The target is a nitrile hydratase beta subunit domain-containing protein from Delftia.

Target sequence: MPAMPIDPTHPKHTVHQRVVAGFAGHWKAHGDKYPQRFRLPPEELYHLDHVMHKGEHPGTMWGVPLDADPNTRGEMIAIDGTVVSIAPADPAPAA

Starting nanobody binder, numbered sequentially along its chain: QVQLQESGGGLVQAGGSLRLSCAASGSGSSIDAMGWYRQAPGKQREFVAISRNSTNREAGSVKGRFTISRDNAKNTVYLQMNSLEPEDTAVYYCNVLGELQFYWGQGTQVTVSA

Predicted structure:
Amino acid sequence: MPAMPIDPTHPKHTVHQRVVAGFAGHWKAHGDKYPQRFRLPPEELYHLDHVMHKGEHPGTMWGVPLDADPNTRGEMIAIDGTVVSIAPADPAPAA
Amino acid sequence: QVQLQESGGGLVQAGGSLRLSCAASGSGSSIDAMGWYRQAPGKQREFVAISRNSTNREAGSVKGRFTISRDNAKNTVYLQMNSLEPEDTAVYYCNVLGELQFYWGQGTQVTVSA
């Protein structure tokens, strides 16, 4: 009955931080403007919407669409159409 | 852990004003952005306004009537709502970003009567 150990590097546990970092980078690069959308793996979008947002704003964050895309590891589409990666980092090597 | 306390909702006649407040408190977390959403009966929750650093953004449907402001010393965000219309009737939710984690308030009801 012990819970399985949480892997903090698992993409569903990093997706929130990666999306927010995307906003922050976009604000810095584009005068505090907002990106067009994010594209996320479906399991990450589900986790973000239903676990972190508690299902209150499915498919958006601060008015910006969050689209499911099974063929990406995570992308932000900037206001100028540039595609910026927000993929999770590779796992750290074992010590 | 951040705790949010909203206040300032209530019943008001069309053309009136209300000021919503949301105070964030907790274990000394740094607060990055603070904002407001609303949800009218039968509708999805929608963005109203956000304040980050010196940059504020209001949704187009409320721009010119609603103004967001923030007191960083108190970790408190305000929504000044003027020229209220019956269409502004909704539960208004505080939304706060601290250290890359979102927090939601429990909501405060705003009802605008004709």

All structures and binding effects described here are computed predictions, not measurements.

Binder Thr55 in CDR2 grazes target Asp32, and Leu100 in CDR3 rests on target Val20. Is T55S+L100T tolerated without loss of predicted affinity?

Prediction: Yes, with affinity about unchanged, so the starting design remains the parent sequence. Ser55 hydrogen-bonds to the backbone of target Asp32, and the Thr100 backbone to target His16. Lost packing on Val20 may offset these gains.

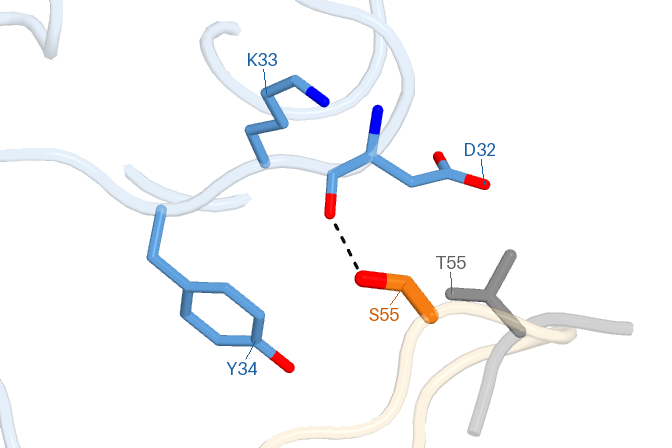
T55S near target Asp32 and Tyr34, with the old side chain gray, the new one orange and target residues blue. Here and below, any dashes link polar atoms that lie close in one sampled model; the text follows the consensus of the predictions, so the two can differ.

In CDR2, Arg52 lies against target Trp27 and Arg57 against target Tyr34. Could you check whether R52Y+R57E gives the target a stronger predicted partner than the parent sequence?

Prediction: No, a weaker one, with no reliable pose. Removing both positive charges and adding a negative one may suit the surface around target Asp32 poorly.

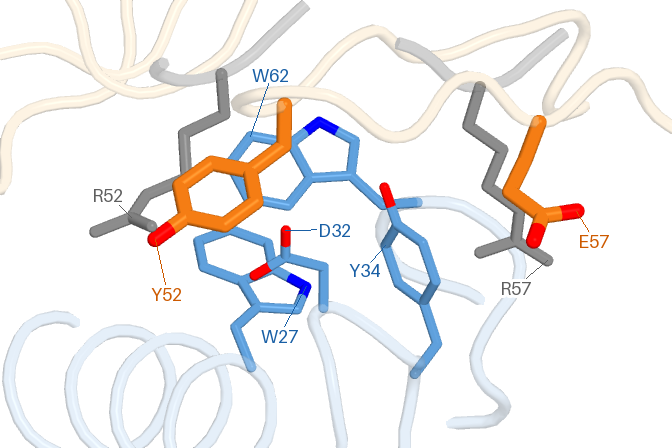
R52Y+R57E with target Trp27, Asp32, Tyr34 and Trp62.

In CDR3, Leu97 contacts target Val20 and Trp62, and Leu100 also meets Val20. Would you expect L97F+L100D to loosen the binder's hold?

Prediction: No, the hold is about the same, and the parent sequence stays. Phe97 keeps both contacts, suggesting room for a larger hydrophobic group. Asp100 trades its packing for hydrogen bonds with target His16 and Gln17.

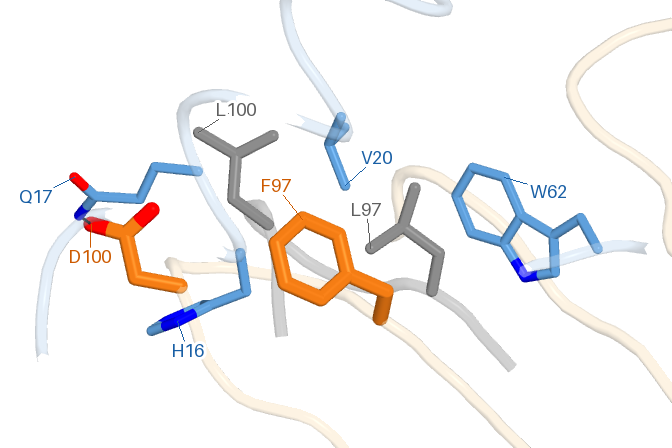
L97F+L100D with target His16, Gln17, Val20 and Trp62.

Binder Arg52 touches target Trp27, while Phe102 in CDR3 sits among target His16, Val20, Met61 and Trp62. Does R52K+F102E damage modelled binding?

Prediction: It doesn't; binding improves, and this variant becomes the parent sequence. Lys52 keeps Trp27 and adds a salt bridge to target Asp32 and a backbone hydrogen bond to target Tyr34. Glu102 hydrogen-bonds to His16 and still meets Trp62. New polar pairings at either position could explain the gain.

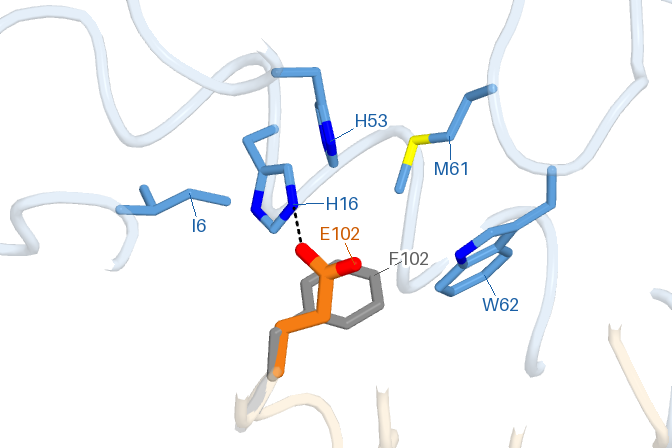
F102E near target His16, His53 and Trp62, with the old binder overlaid on the new pose.

In CDR1, binder Asp32 skims target Trp27 and Ala33 packs against it. Binder Arg57 contacts target Tyr34 and hydrogen-bonds to the Trp62 and Gly63 backbone; binder Leu97 meets target Val20, Trp27 and Trp62. How does D32T+A33P+R57K+L97R affect computed binding strength?

Prediction: Binding strength decreases sharply, and no dependable pose emerges. A charge in the hydrophobic site of Leu97 is a plausible cause, though lysine may also fail to reproduce the hydrogen bonds of Arg57.

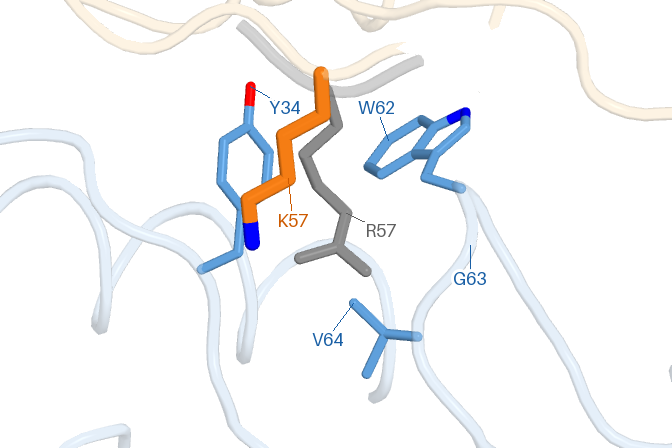
R57K near target Tyr34, Trp62 and Gly63, with the variant overlaid on the parent pose.

Neither Asn56 in CDR2 nor Gln101 in CDR3 steadily contacts the target. Is it true, as my colleague expects, that N56P+Q101E binds more poorly than the parent sequence?

Prediction: No, it binds more strongly, and both replacements carry forward. Pro56 only brushes target Tyr34, as Glu101 does target Gln17, while the Lys52 salt bridge and a Thr55 hydrogen bond to target Asp32 disappear. The contacts do not explain the gain; proline may stiffen the loop.

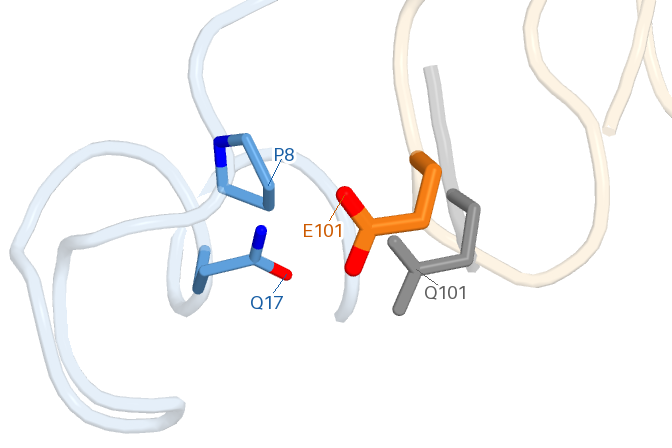
Q101E with target Pro8 and Gln17.

Binder Asp32 and Ala33 adjoin target Trp27, Thr55 contacts target Asp32 and Tyr34, and Leu97 spans target Val20, Trp27 and Trp62. Is D32F+A33N+T55S+L97I tolerated without loss of predicted affinity?

Prediction: No, much affinity is lost. The pose shifts, Ile97 retains only Trp62, Leu100 leaves Val20, and Glu102 leaves target His16. Lys52 regains its salt bridge, but the loosened CDR3 probably matters more.

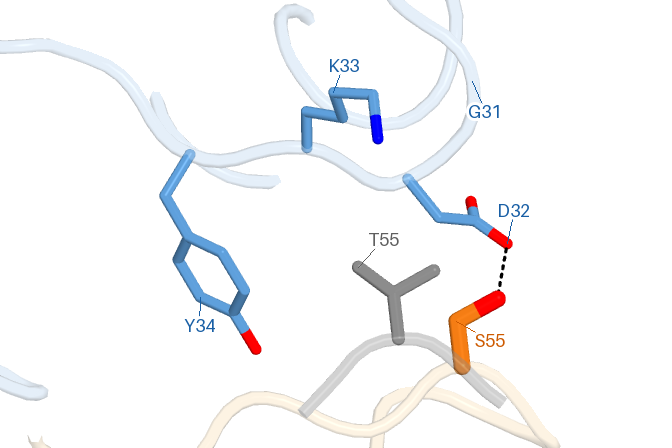
T55S with target Gly31, Asp32, Lys33 and Tyr34.

In CDR2, Ile50 packs against target Tyr34 and Trp62, and Asn53 hydrogen-bonds to target Asp32. Could you check whether I50K+N53R makes a stronger predicted partner?

Prediction: No, a far weaker one that cannot be placed reliably. Burying lysine's charge against the aromatic rings is probably costly, and arginine may be too long to stand in for Asn53.

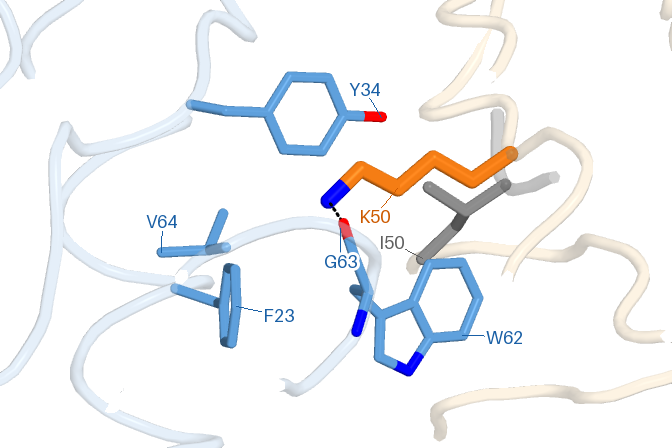
I50K with target Phe23, Tyr34 and Trp62.

Binder Asn53 bonds to target Asp32, and Leu97 nestles among target Val20, Trp27 and Trp62. Would you expect N53D+L97R to loosen the hold?

Prediction: Yes, it loosens greatly, leaving no convincing pose. Both replacements look mismatched: Asp53 would face another carboxylate, and Arg97 a hydrophobic patch.

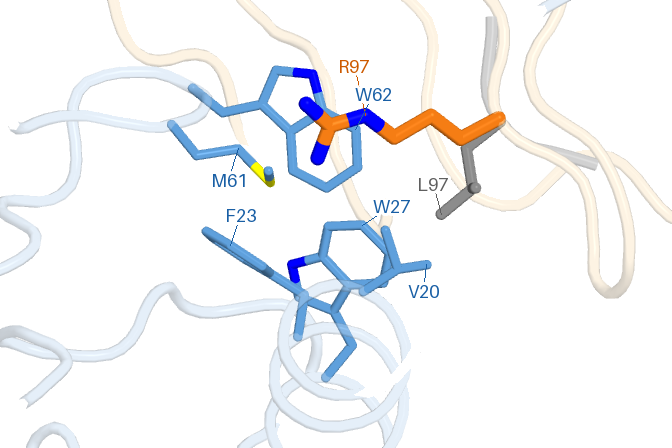
L97R near target Val20, Trp27 and Trp62, with the variant overlaid on the parent pose.

Binder Arg57 lies along target Tyr34 and Val64 and bonds to the Trp62 and Gly63 backbone; binder Glu101 grazes target Gln17. Does R57V+E101S damage modelled binding?

Prediction: It does; binding suffers badly, and the pose is uncertain. Losing Arg57 is the likelier cause, since valine's side chain has neither its reach nor its hydrogen-bond donors.

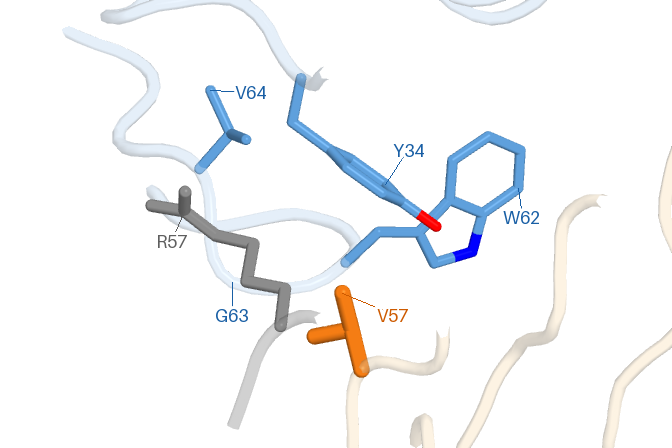
R57V with target Tyr34, Trp62, Gly63 and Val64.

Binder Lys52 contacts target Trp27 and Asp32, with a backbone bond to target Tyr34, and Leu100 touches target Val20. What is the impact of K52V+L100M on computed binding strength?

Prediction: Binding strength decreases. Val52 keeps those partners and Met100 adds target Ala21, so local packing does not explain it. Removing a positive charge near target Asp32 may contribute, as may a lost salt bridge between framework Arg45 and target Glu56.

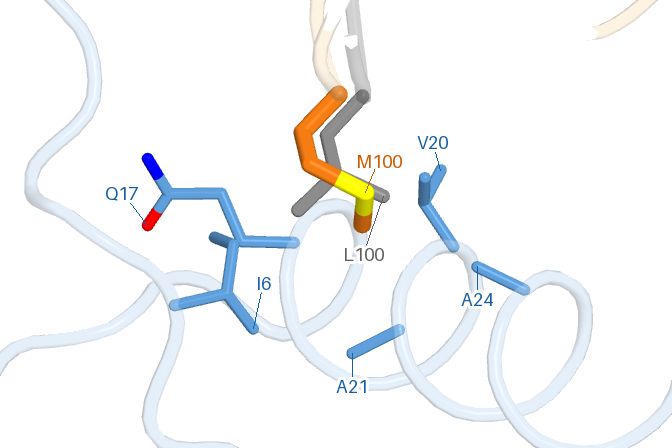
L100M with target Gln17, Val20 and Ala21.

Binder Lys52, Thr55 and Pro56 line the target's Trp27, Asp32 and Tyr34 patch, while Leu100 meets target Val20. Is my colleague right to expect poorer binding from K52Y+T55L+P56T+L100Y?

Prediction: Yes, far poorer. The binder docks differently, with Tyr52 on target Val20, Ala21 and Ala24, and Tyr100 on target His10 and His13. The bulkier side chains may not fit the earlier arrangement.

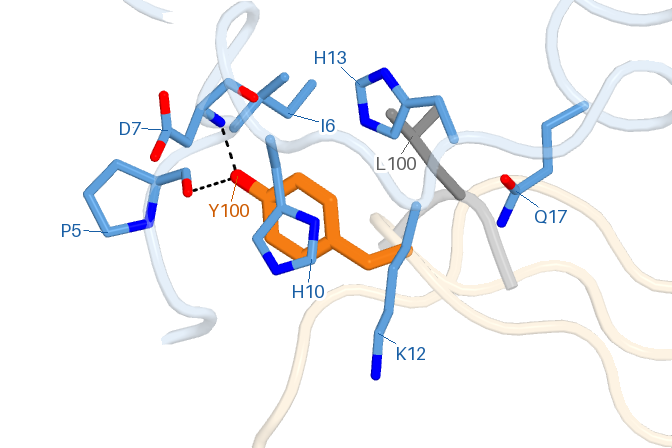
L100Y near target His10 and His13, with the old binder overlaid on the new pose.

Binder Asn53 and Thr55 contact target Asp32, Thr55 and Pro56 adjoin target Tyr34, and Glu102 bonds to target His16. Is N53G+T55N+P56N+E102L tolerated without loss of predicted affinity?

Prediction: No, affinity is lost. Asn55 bonds to the backbone of target Asp32, and Leu102 packs against target Val20, Met61 and Trp62. These gains apparently fail to repay losing the proline and the hydrogen bonds of Asn53 and Glu102.

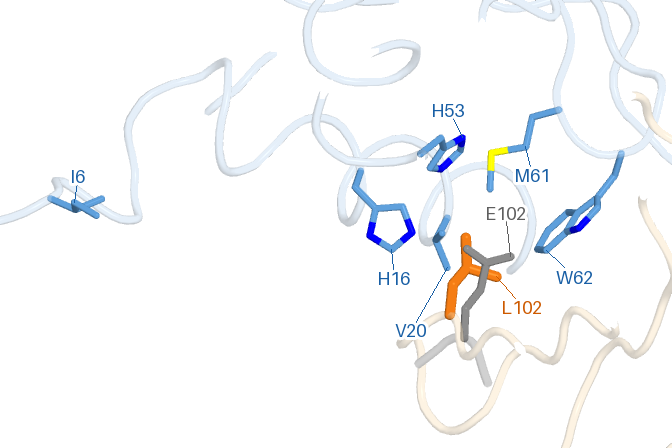
E102L with target His16, Val20, Met61 and Trp62.

Binder Lys52 rests on target Trp27 and Asp32, and Arg57 links target Tyr34 with the Trp62 to Val64 loop. Would you expect K52V+R57L to loosen the hold?

Prediction: Yes, it loosens severely, with no settled pose. Val52 still docks in K52V+L100M, which points toward position 57, where leucine's side chain cannot hydrogen-bond to the target backbone.

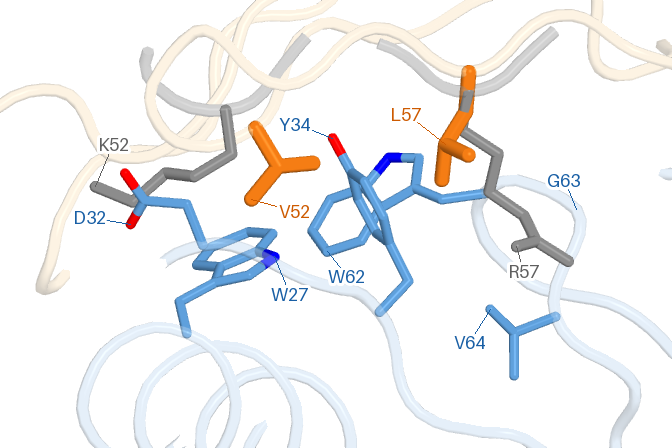
K52V+R57L near target Trp27, Asp32, Tyr34 and Trp62, with the variant overlaid on the parent pose.

Binder Lys52 sits against target Trp27 and Asp32, whereas Tyr103 in CDR3 has no stable target contact. Does K52F+Y103V damage modelled binding?

Prediction: It does; binding suffers heavily, and no trustworthy pose is found. A rigid ring may fit poorly where flexible lysine lies, although an indirect effect of Val103 cannot be excluded.

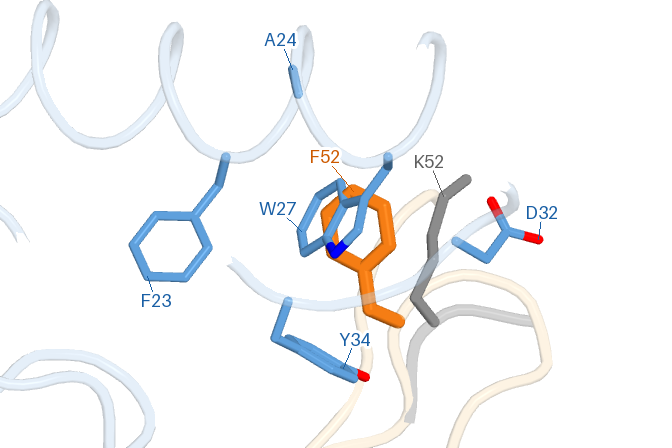
K52F near target Trp27, Asp32 and Tyr34, with the variant overlaid on the parent pose.

Binder Ala33 touches target Trp27, and Ile50 meets target Tyr34 and Trp62. Gly98 and Glu99 in CDR3 make no lasting contact. How does A33L+I50V+G98V+E99G affect computed binding strength?

Prediction: Binding strength increases, and these replacements are kept. Leu33 reaches both Trp27 and Trp62, Val50 retains its partners, Val98 makes no steady contact, and Gly99 brushes target Val20. Binder Lys52 recovers its salt bridge while Arg45 loses its own. Fuller packing against the tryptophans is a plausible reason, though no variant isolates Leu33.

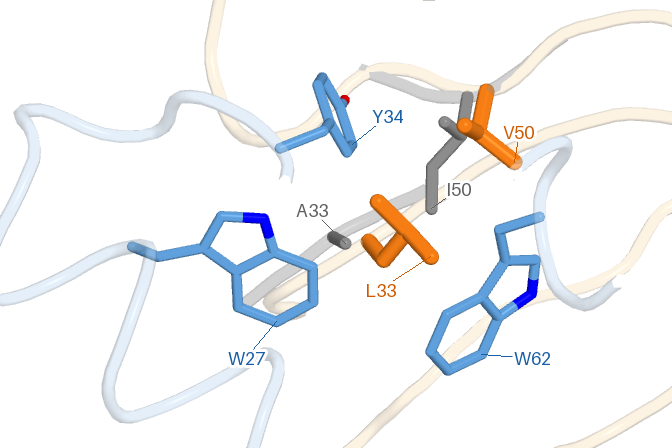
A33L+I50V with target Trp27, Tyr34 and Trp62.

Binder Asp32 skims target Trp27, Ser51 in CDR2 skims target Tyr34, and Thr55 contacts target Asp32 and Tyr34. Asn95 in CDR3 hydrogen-bonds to target Trp62. My colleague expects D32L+S51L+T55S+N95G to bind more poorly than the parent sequence; do you agree?

Prediction: Yes, it binds more poorly. Neither new leucine gains real contact, Gly95 cannot keep the hydrogen bond, and binder Leu97 slips off Trp62. A weaker grip on that tryptophan probably outweighs new polar contacts from binder Ser55, Arg45 and Glu102.

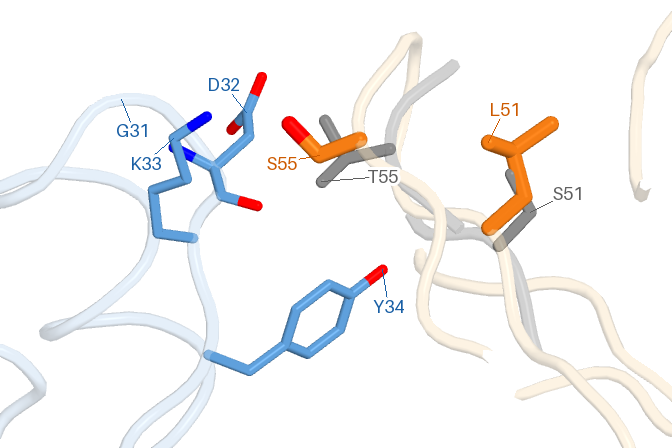
S51L+T55S with target Gly31, Asp32, Lys33 and Tyr34.

The best design carries A33L+I50V+R52K+N56P+G98V+E99G+Q101E+F102E. It has a confidently modelled interface and is predicted to bind far better than the start.

Final sequence: QVQLQESGGGLVQAGGSLRLSCAASGSGSSIDLMGWYRQAPGKQREFVAVSKNSTPREAGSVKGRFTISRDNAKNTVYLQMNSLEPEDTAVYYCNVLVGLEEYWGQGTQVTVSA

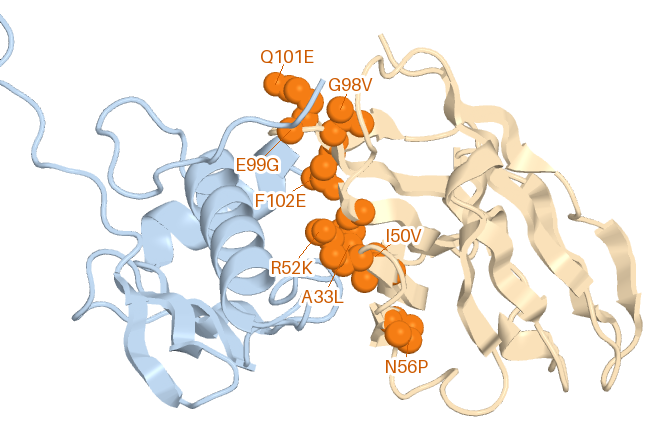
The final complex, with the target pale blue, the binder pale orange and side chains that differ from the start as orange spheres.

The predictions favor a binder that covers target Val20, Trp27, Tyr34 and Trp62 with hydrophobic side chains, here Leu33, Val50 and Leu97. Framework Tyr37 and Phe47 also pack against Trp62, and binder Asn95 hydrogen-bonds to it. Around this core they favor specific polar partners: Lys52 and Asn53 for target Asp32, Arg57 for the target backbone at Gly63, and Glu102 for target His16 and His53. Binder position 100 is more forgiving, accepting threonine or aspartate.

Because every variant combines replacements, the cautions are inferences. The predictions favor avoiding positive charge at binder positions 50 and 97, aromatic rings at 52, and glycine at 53 or 95. They also favor keeping Arg57, since every variant that replaces it, even with lysine, lacks a reliable pose.